The site considered here, on an Immunity protein 30 domain-containing protein from an unclassified Prasinovirus, poses a problem of mixed chemistry. Its largely helical surface sets aliphatic and aromatic side chains among lysines, an arginine and acidic groups. A binder has to cover the nonpolar parts without burying a charge that has no partner.

Target sequence: MFNVLSNFSLTKIWAKMCHEKNYRDLLKLIEEGDYVELKSWGKEIVEYIDYEMRNETDNYLMYQIGSHKDHTKGRILFQIFKSVCDEMSPYHWSEIMALMGQSLMRASVEIQNIKLLEHAMCHVDEIYLERLLHEIDAPEVSKWYDENFIVT

Starting design, a 68-residue minibinder: MSLAEELSKLSGEEADIAKAGIERFLKAYKEGKEFDEESEKVIDKLLDIFDDNPEAFFAFLDYVEENQ

All structures here are computed, and so is every judgment of whether a mutation strengthens, weakens or preserves binding. Each variant is built on the baseline, the best design up to that point, and compared with it.

## Variant 1: Phe58Lys

On a first look, Phe58Lys is predicted to help binding. In the binder's fourth helix, Phe58 lies against target Lys39 and Ser83, whereas the lysine only grazes Ser83 and Glu87. Elsewhere, binder Tyr29 gains target Val36, binder Glu34 pairs with target Lys73 while nearing Asp70, and binder Phe57 loses target Ile76. The benefit may come from this resettling, since the lysine itself touches so little. Lys58 joins the baseline.

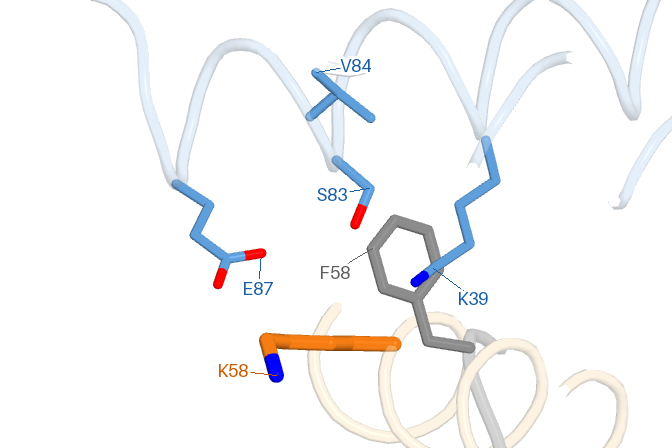
Phe58Lys beside target Lys39, Ser83, Val84 and Glu87, with the old side chain in gray, the new one in orange and target residues in blue. Each close-up shows one of several predicted models, with close polar atoms joined by dashes; the description keeps to bonds found in a majority of the models.

## Variant 2: Leu47Ile

Placed in the baseline, Leu47Ile shifts predicted binding sharply for the worse. Both side chains pack on target Arg75 and Ile76 from the binder's third helix, and binder Lys58 even gains a salt bridge to target Glu87. The contacts do not explain the loss. Isoleucine branches closer to the backbone and may fit this helical position less well. Leu47 stays.

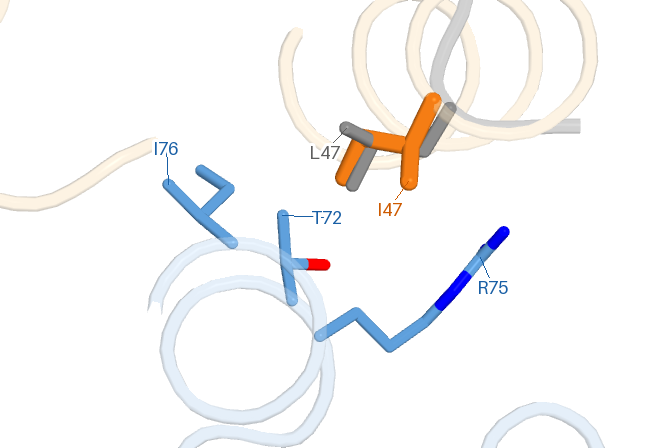
Leu47Ile with target Thr72, Arg75 and Ile76.

## Variant 3: Tyr29Met

Against the target, the Tyr29Met variant is predicted to perform far worse than the baseline. The tyrosine, in the binder's second helix, covers target Tyr35 and Val36, while methionine only brushes Val36. A backbone hydrogen bond between binder Asp44 and target Arg75 also disappears. A flexible chain seems a poor substitute for a broad ring on this patch, and Tyr29 is kept.

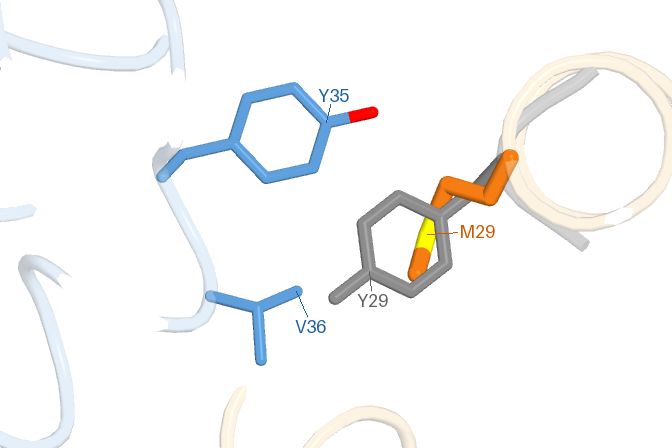
Tyr29Met with target Tyr35 and Val36.

## Variant 4: Glu40Lys

Glu40Lys in the binder is expected to raise affinity for the target. The glutamate, in the third helix, sits close to target Asp70, putting two negative charges together. Lysine forms a salt bridge with that same aspartate. Trading repulsion for attraction is the likely source of the gain, and Lys40 is carried forward.

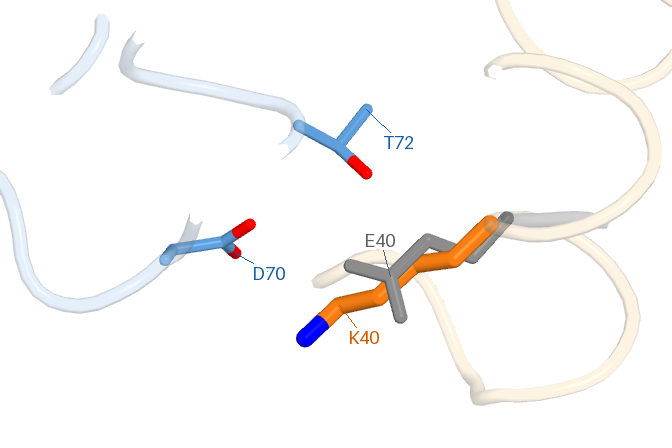
Glu40Lys with target Asp70 and Thr72.

## Variant 5: Phe57Asn

With Phe57Asn, computed affinity falls. From the fourth helix, Phe57 spans target Gln79, Ile80 and Ser83, but asparagine reaches only Gln79, to which it hydrogen bonds. Binder Phe35 picks up target Tyr35, while binder Tyr29 loses that residue and binder Glu65 loses target Val36. The new polar bond apparently cannot repay the lost packing, so Phe57 remains.

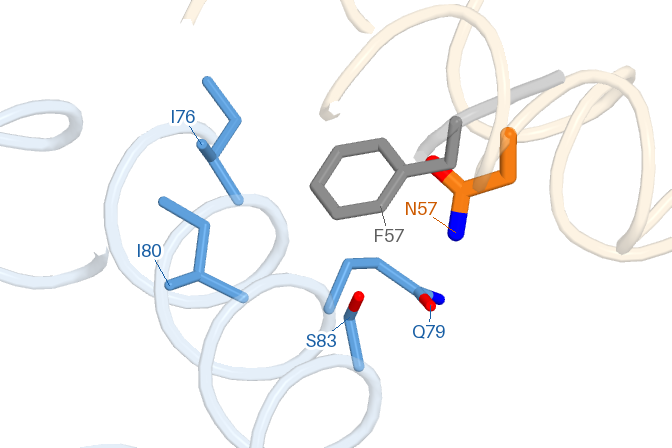
Phe57Asn with target Ile76, Gln79, Ile80 and Ser83.

## Variant 6: Phe57Val

In the model, Phe57Val seems to hurt binding. Valine is nonpolar, yet it too touches only target Gln79, leaving Ile80 and Ser83. Binder Tyr29 gains a hydrogen bond to target Asp34 and binder Phe35 gains target Tyr35, but binder Glu65 again leaves target Val36. Hydrophobicity without the ring's reach appears insufficient, and the baseline stands.

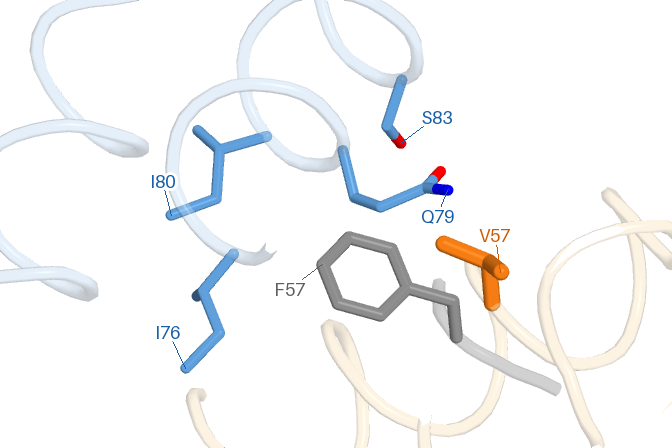
Phe57Val with target Ile76, Gln79, Ile80 and Ser83.

## Variant 7: Asp44Trp

Introduced into the baseline, Asp44Trp moves predicted binding strongly in the unfavorable direction. The aspartate, in the third helix, hydrogen bonds to target Thr72 and forms a salt bridge with Arg75. The tryptophan variant cannot be placed reliably on the target, so its contacts are unknown. Losing the charge and adding a bulky ring could each contribute. Asp44 is retained.

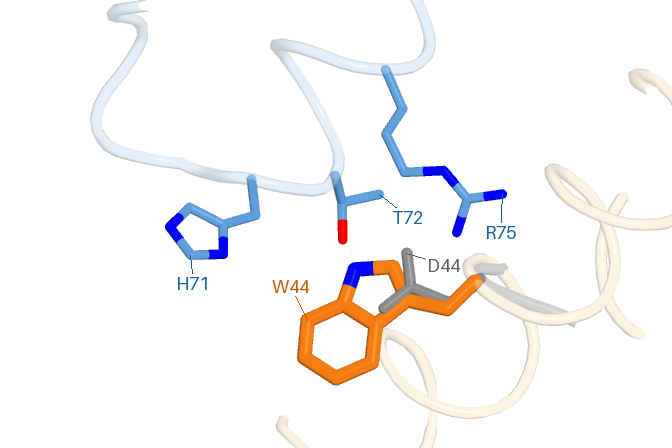
Asp44Trp, laid onto the earlier design's pose, with target His71, Thr72 and Arg75.

## Variant 8: Tyr29Val

The Tyr29Val variant does worse than the baseline in the prediction. Valine makes only glancing contact with target Tyr35 and Val36, both of which tyrosine packs against. Binder Phe35 gains target Tyr35, and binder Glu65 loses target Val36. As with methionine, a smaller aliphatic side chain seems unable to cover the patch, so Tyr29 stays.

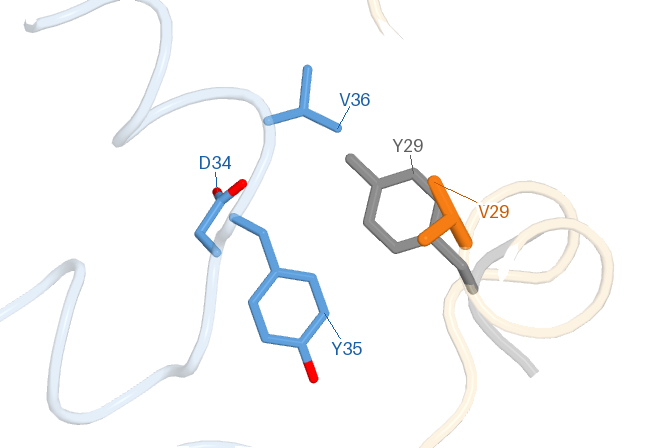
Tyr29Val with target Asp34, Tyr35 and Val36.

## Variant 9: Phe35His

Phe35His is expected to lower affinity. From a binder loop, Phe35 rests on target Thr72, Lys73 and Ile76. Histidine holds no lasting contact with the target, and binder Phe57 also loses target Ser83. The smaller, more polar ring is probably less suited to the carbon-rich parts of these side chains. The mutation is dropped.

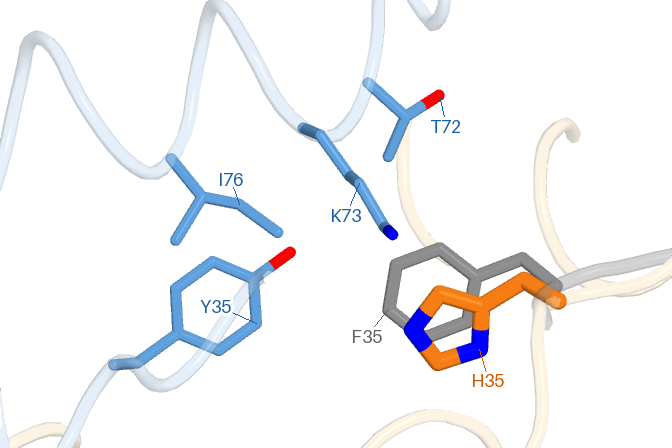
Binder Phe35His with target Tyr35, Thr72, Lys73 and Ile76.

## Variant 10: Leu61Met

Given Leu61Met, modelled affinity increases. Leucine in the fourth helix packs on target Lys39 and Ile80, and methionine keeps both while also reaching target Tyr35. Binder Gln68 loses its contact with target Val36. The longer, unbranched chain plausibly fills the space between these residues better, with its sulfur a good partner for an aromatic ring. Met61 enters the baseline.

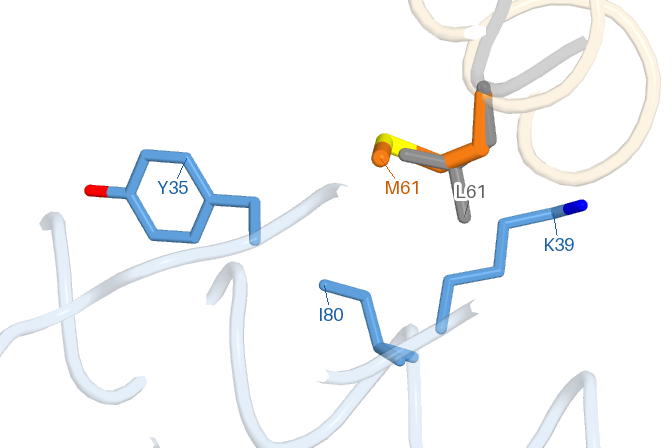
Leu61Met with target Tyr35, Lys39 and Ile80.

## Variant 11: Phe57Tyr

By the calculation, Phe57Tyr seems to hurt binding badly. Tyrosine adds just a hydroxyl, yet it keeps target Gln79 and loses Ile80 and Ser83. Binder Met61 comes off target Tyr35, and binder Glu65 trades packing on target Val36 for Lys39. The hydroxyl may find no room or no partner, displacing the ring. Like asparagine and valine, tyrosine fails to reach Ile80, and Phe57 is kept.

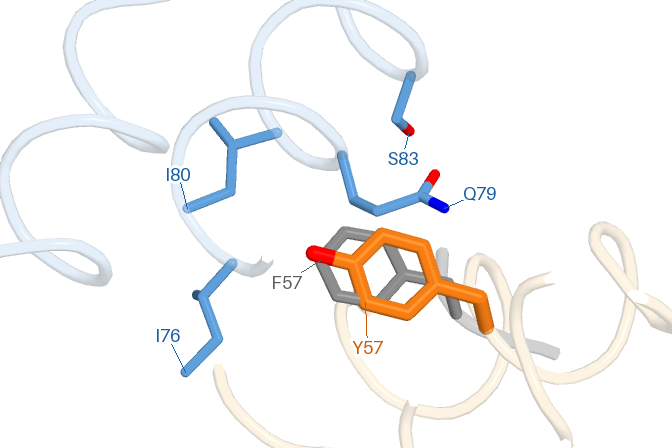
Phe57Tyr with target Ile76, Gln79, Ile80 and Ser83.

## Variant 12: Asp44Glu

Put into the baseline, Asp44Glu leaves predicted binding about where it was. Glutamate preserves the hydrogen bond to target Thr72 and the salt bridge with Arg75, and adds some packing on the arginine. Set beside the tryptophan result, this suggests that the position needs a carboxylate but tolerates an extra methylene. With no clear gain, Asp44 remains.

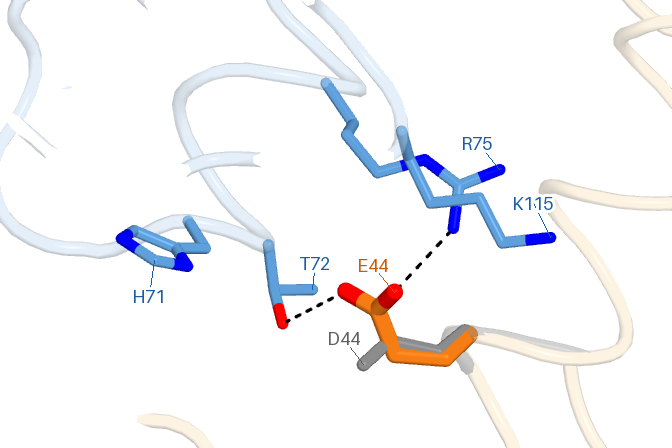
Asp44Glu with target His71, Thr72, Arg75 and Lys115.

## Variant 13: Asp62Gln

The Asp62Gln variant is computed to perform on par with the baseline. Asp62, in the fourth helix, forms a salt bridge with target Lys39, whereas glutamine makes no persistent contact. Binder Glu65 gains packing on that lysine and may compensate, or the bridge may simply be worth little. The baseline keeps Asp62.

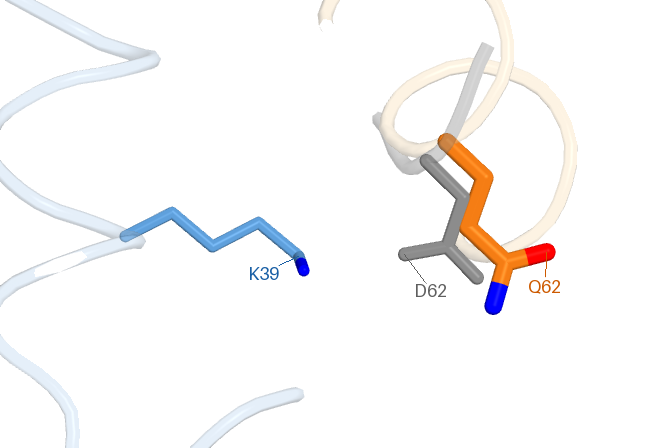
Asp62Gln with target Lys39.

## Variant 14: Glu34Asp

Glu34Asp in the binder is expected to leave affinity essentially intact. This loop glutamate pairs with target Lys73 but also lies near the like-charged Asp70. The shorter aspartate keeps the salt bridge and avoids that close approach. Since nothing clear is gained, the repulsion is presumably mild here, and Glu34 stays.

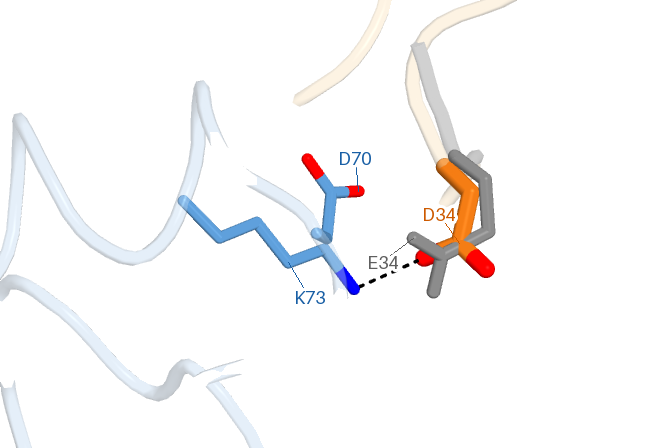
Binder Glu34Asp with target Asp70 and Lys73.

## Variant 15: Glu65Tyr

With Glu65Tyr, the prediction is that affinity will decrease. Glu65, near the end of the fourth helix, packs on target Val36 and forms a salt bridge with Lys39. Tyrosine keeps Val36 and adds target Ser40, but gives up the bridge. That charge pair seems to be worth more than the extra packing, so Glu65 is retained.

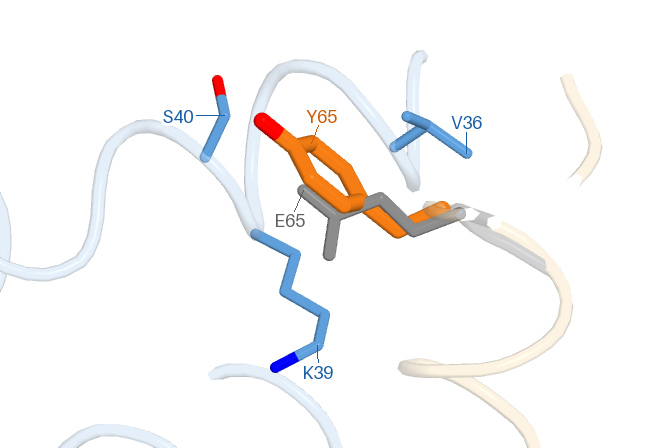
Glu65Tyr with target Val36, Lys39 and Ser40.

## Variant 16: Lys40Leu

Lys40Leu appears to hurt modelled binding. Leucine exchanges the salt bridge with target Asp70 for packing on Thr72. Meanwhile, binder Ile43 loses target Thr72 and binder Phe35 loses target Ile76. Leucine is uncharged and still falls short of lysine, which suggests that the positive charge contributes beyond relieving the original glutamate's repulsion. Lys40 stays.

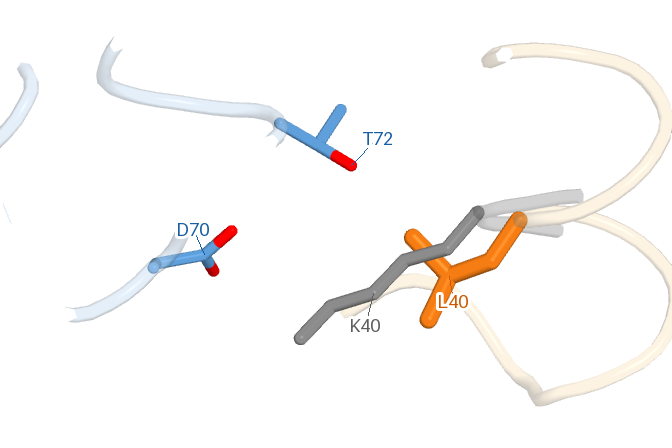
Binder Lys40Leu with target Asp70 and Thr72.

## Variant 17: Leu47Phe

Added to the baseline, Leu47Phe makes predicted binding much weaker. Leucine packs on target Arg75 and Ile76, while the ring packs on Ile76 and Gln79. Binder residues 44 and 47 gain backbone hydrogen bonds with target Arg75, but binder Met61 loses target Tyr35. The extra bulk may shift the binder. Together with the isoleucine result, this points to a close requirement for shape, and Leu47 is kept.

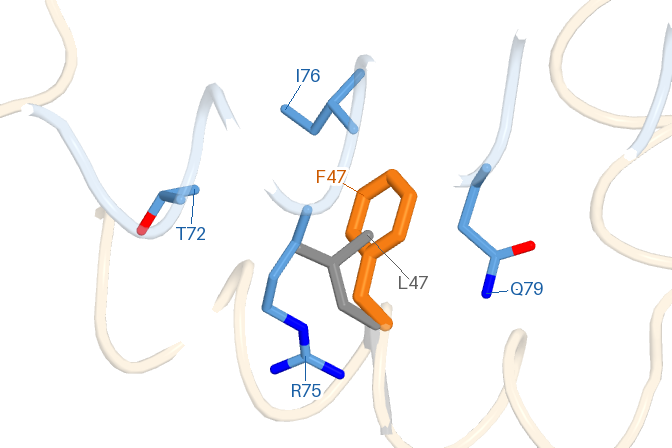
Leu47Phe with target Thr72, Arg75, Ile76 and Gln79.

## Variant 18: Phe35Tyr

Against the target, the Phe35Tyr variant is predicted to fare worse than the baseline. Binder Phe35 now packs on target Tyr35, Thr72 and Ile76. Its replacement only skims target Tyr35 and Ile76, while binder Leu47 picks up Thr72. As with histidine, a more polar ring seems to sit poorly here, and Phe35 remains.

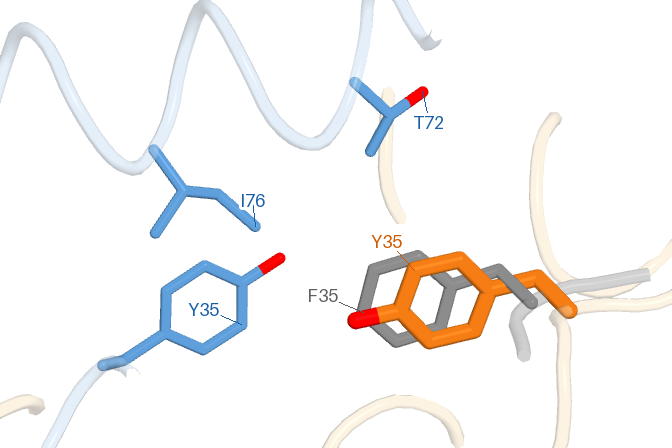
Binder Phe35Tyr with target Tyr35, Thr72 and Ile76.

## Variant 19: Asp48Glu

Asp48Glu in the binder is expected to reduce affinity. From the third helix, both acids form salt bridges with target Arg75 and Lys115, and glutamate also packs on Lys115. The contacts offer no explanation for the decline, though a longer chain may cost more to hold in place. Asp48 is retained.

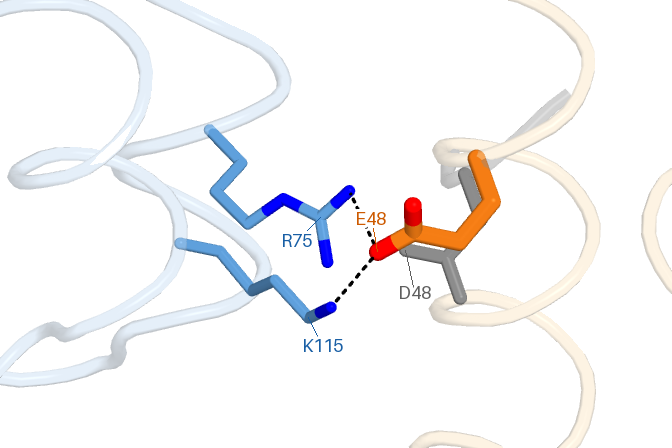
Asp48Glu with target Arg75 and Lys115.

## The final design and what the target favors

The best design is Glu40Lys/Phe58Lys/Leu61Met. It is predicted to bind far better than the starting design, and its interface is modelled with confidence.

Final sequence: MSLAEELSKLSGEEADIAKAGIERFLKAYKEGKEFDEESKKVIDKLLDIFDDNPEAFKAFMDYVEENQ

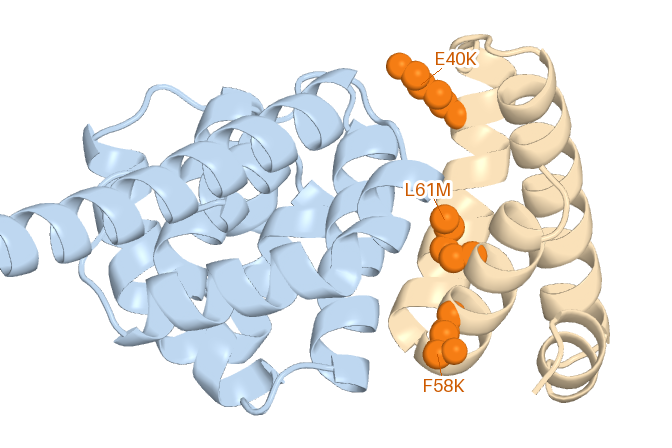
The whole final complex, with the target in pale blue, the binder in pale orange and the side chains that differ from the start as orange spheres.

The predictions favor closely fitted packing over target Tyr35, Val36, Ile76 and Ile80. On the binder, that means tyrosine at 29, phenylalanine at 35 and 57, leucine at 47 and methionine at 61. Binder Phe25 and Ile43 also pack on the target but are untested. Lysine is preferred to phenylalanine at 58, although it makes no firm contact in the final complex.

Around that packing, the predictions favor complementary charges. Binder Lys40 answers target Asp70, and Glu65 answers target Lys39. Binder Asp44, Asp48 and the untested Asp51 surround target Arg75, with Asp48 also reaching Lys115 and Asp51 hydrogen bonding to Gln79 and His119. Either acid serves at binder positions 34 and 44, aspartate is preferred at 48, and the charge at 62 appears dispensable.

The models disfavor an acid at binder position 40, smaller side chains at 29 or 57, more polar rings at 35 or 57, and hydrophobic replacements for the charges at 40, 44 and 65. Even mutations that look conservative call for caution, since Leu47Ile and Phe57Tyr both bring large predicted losses.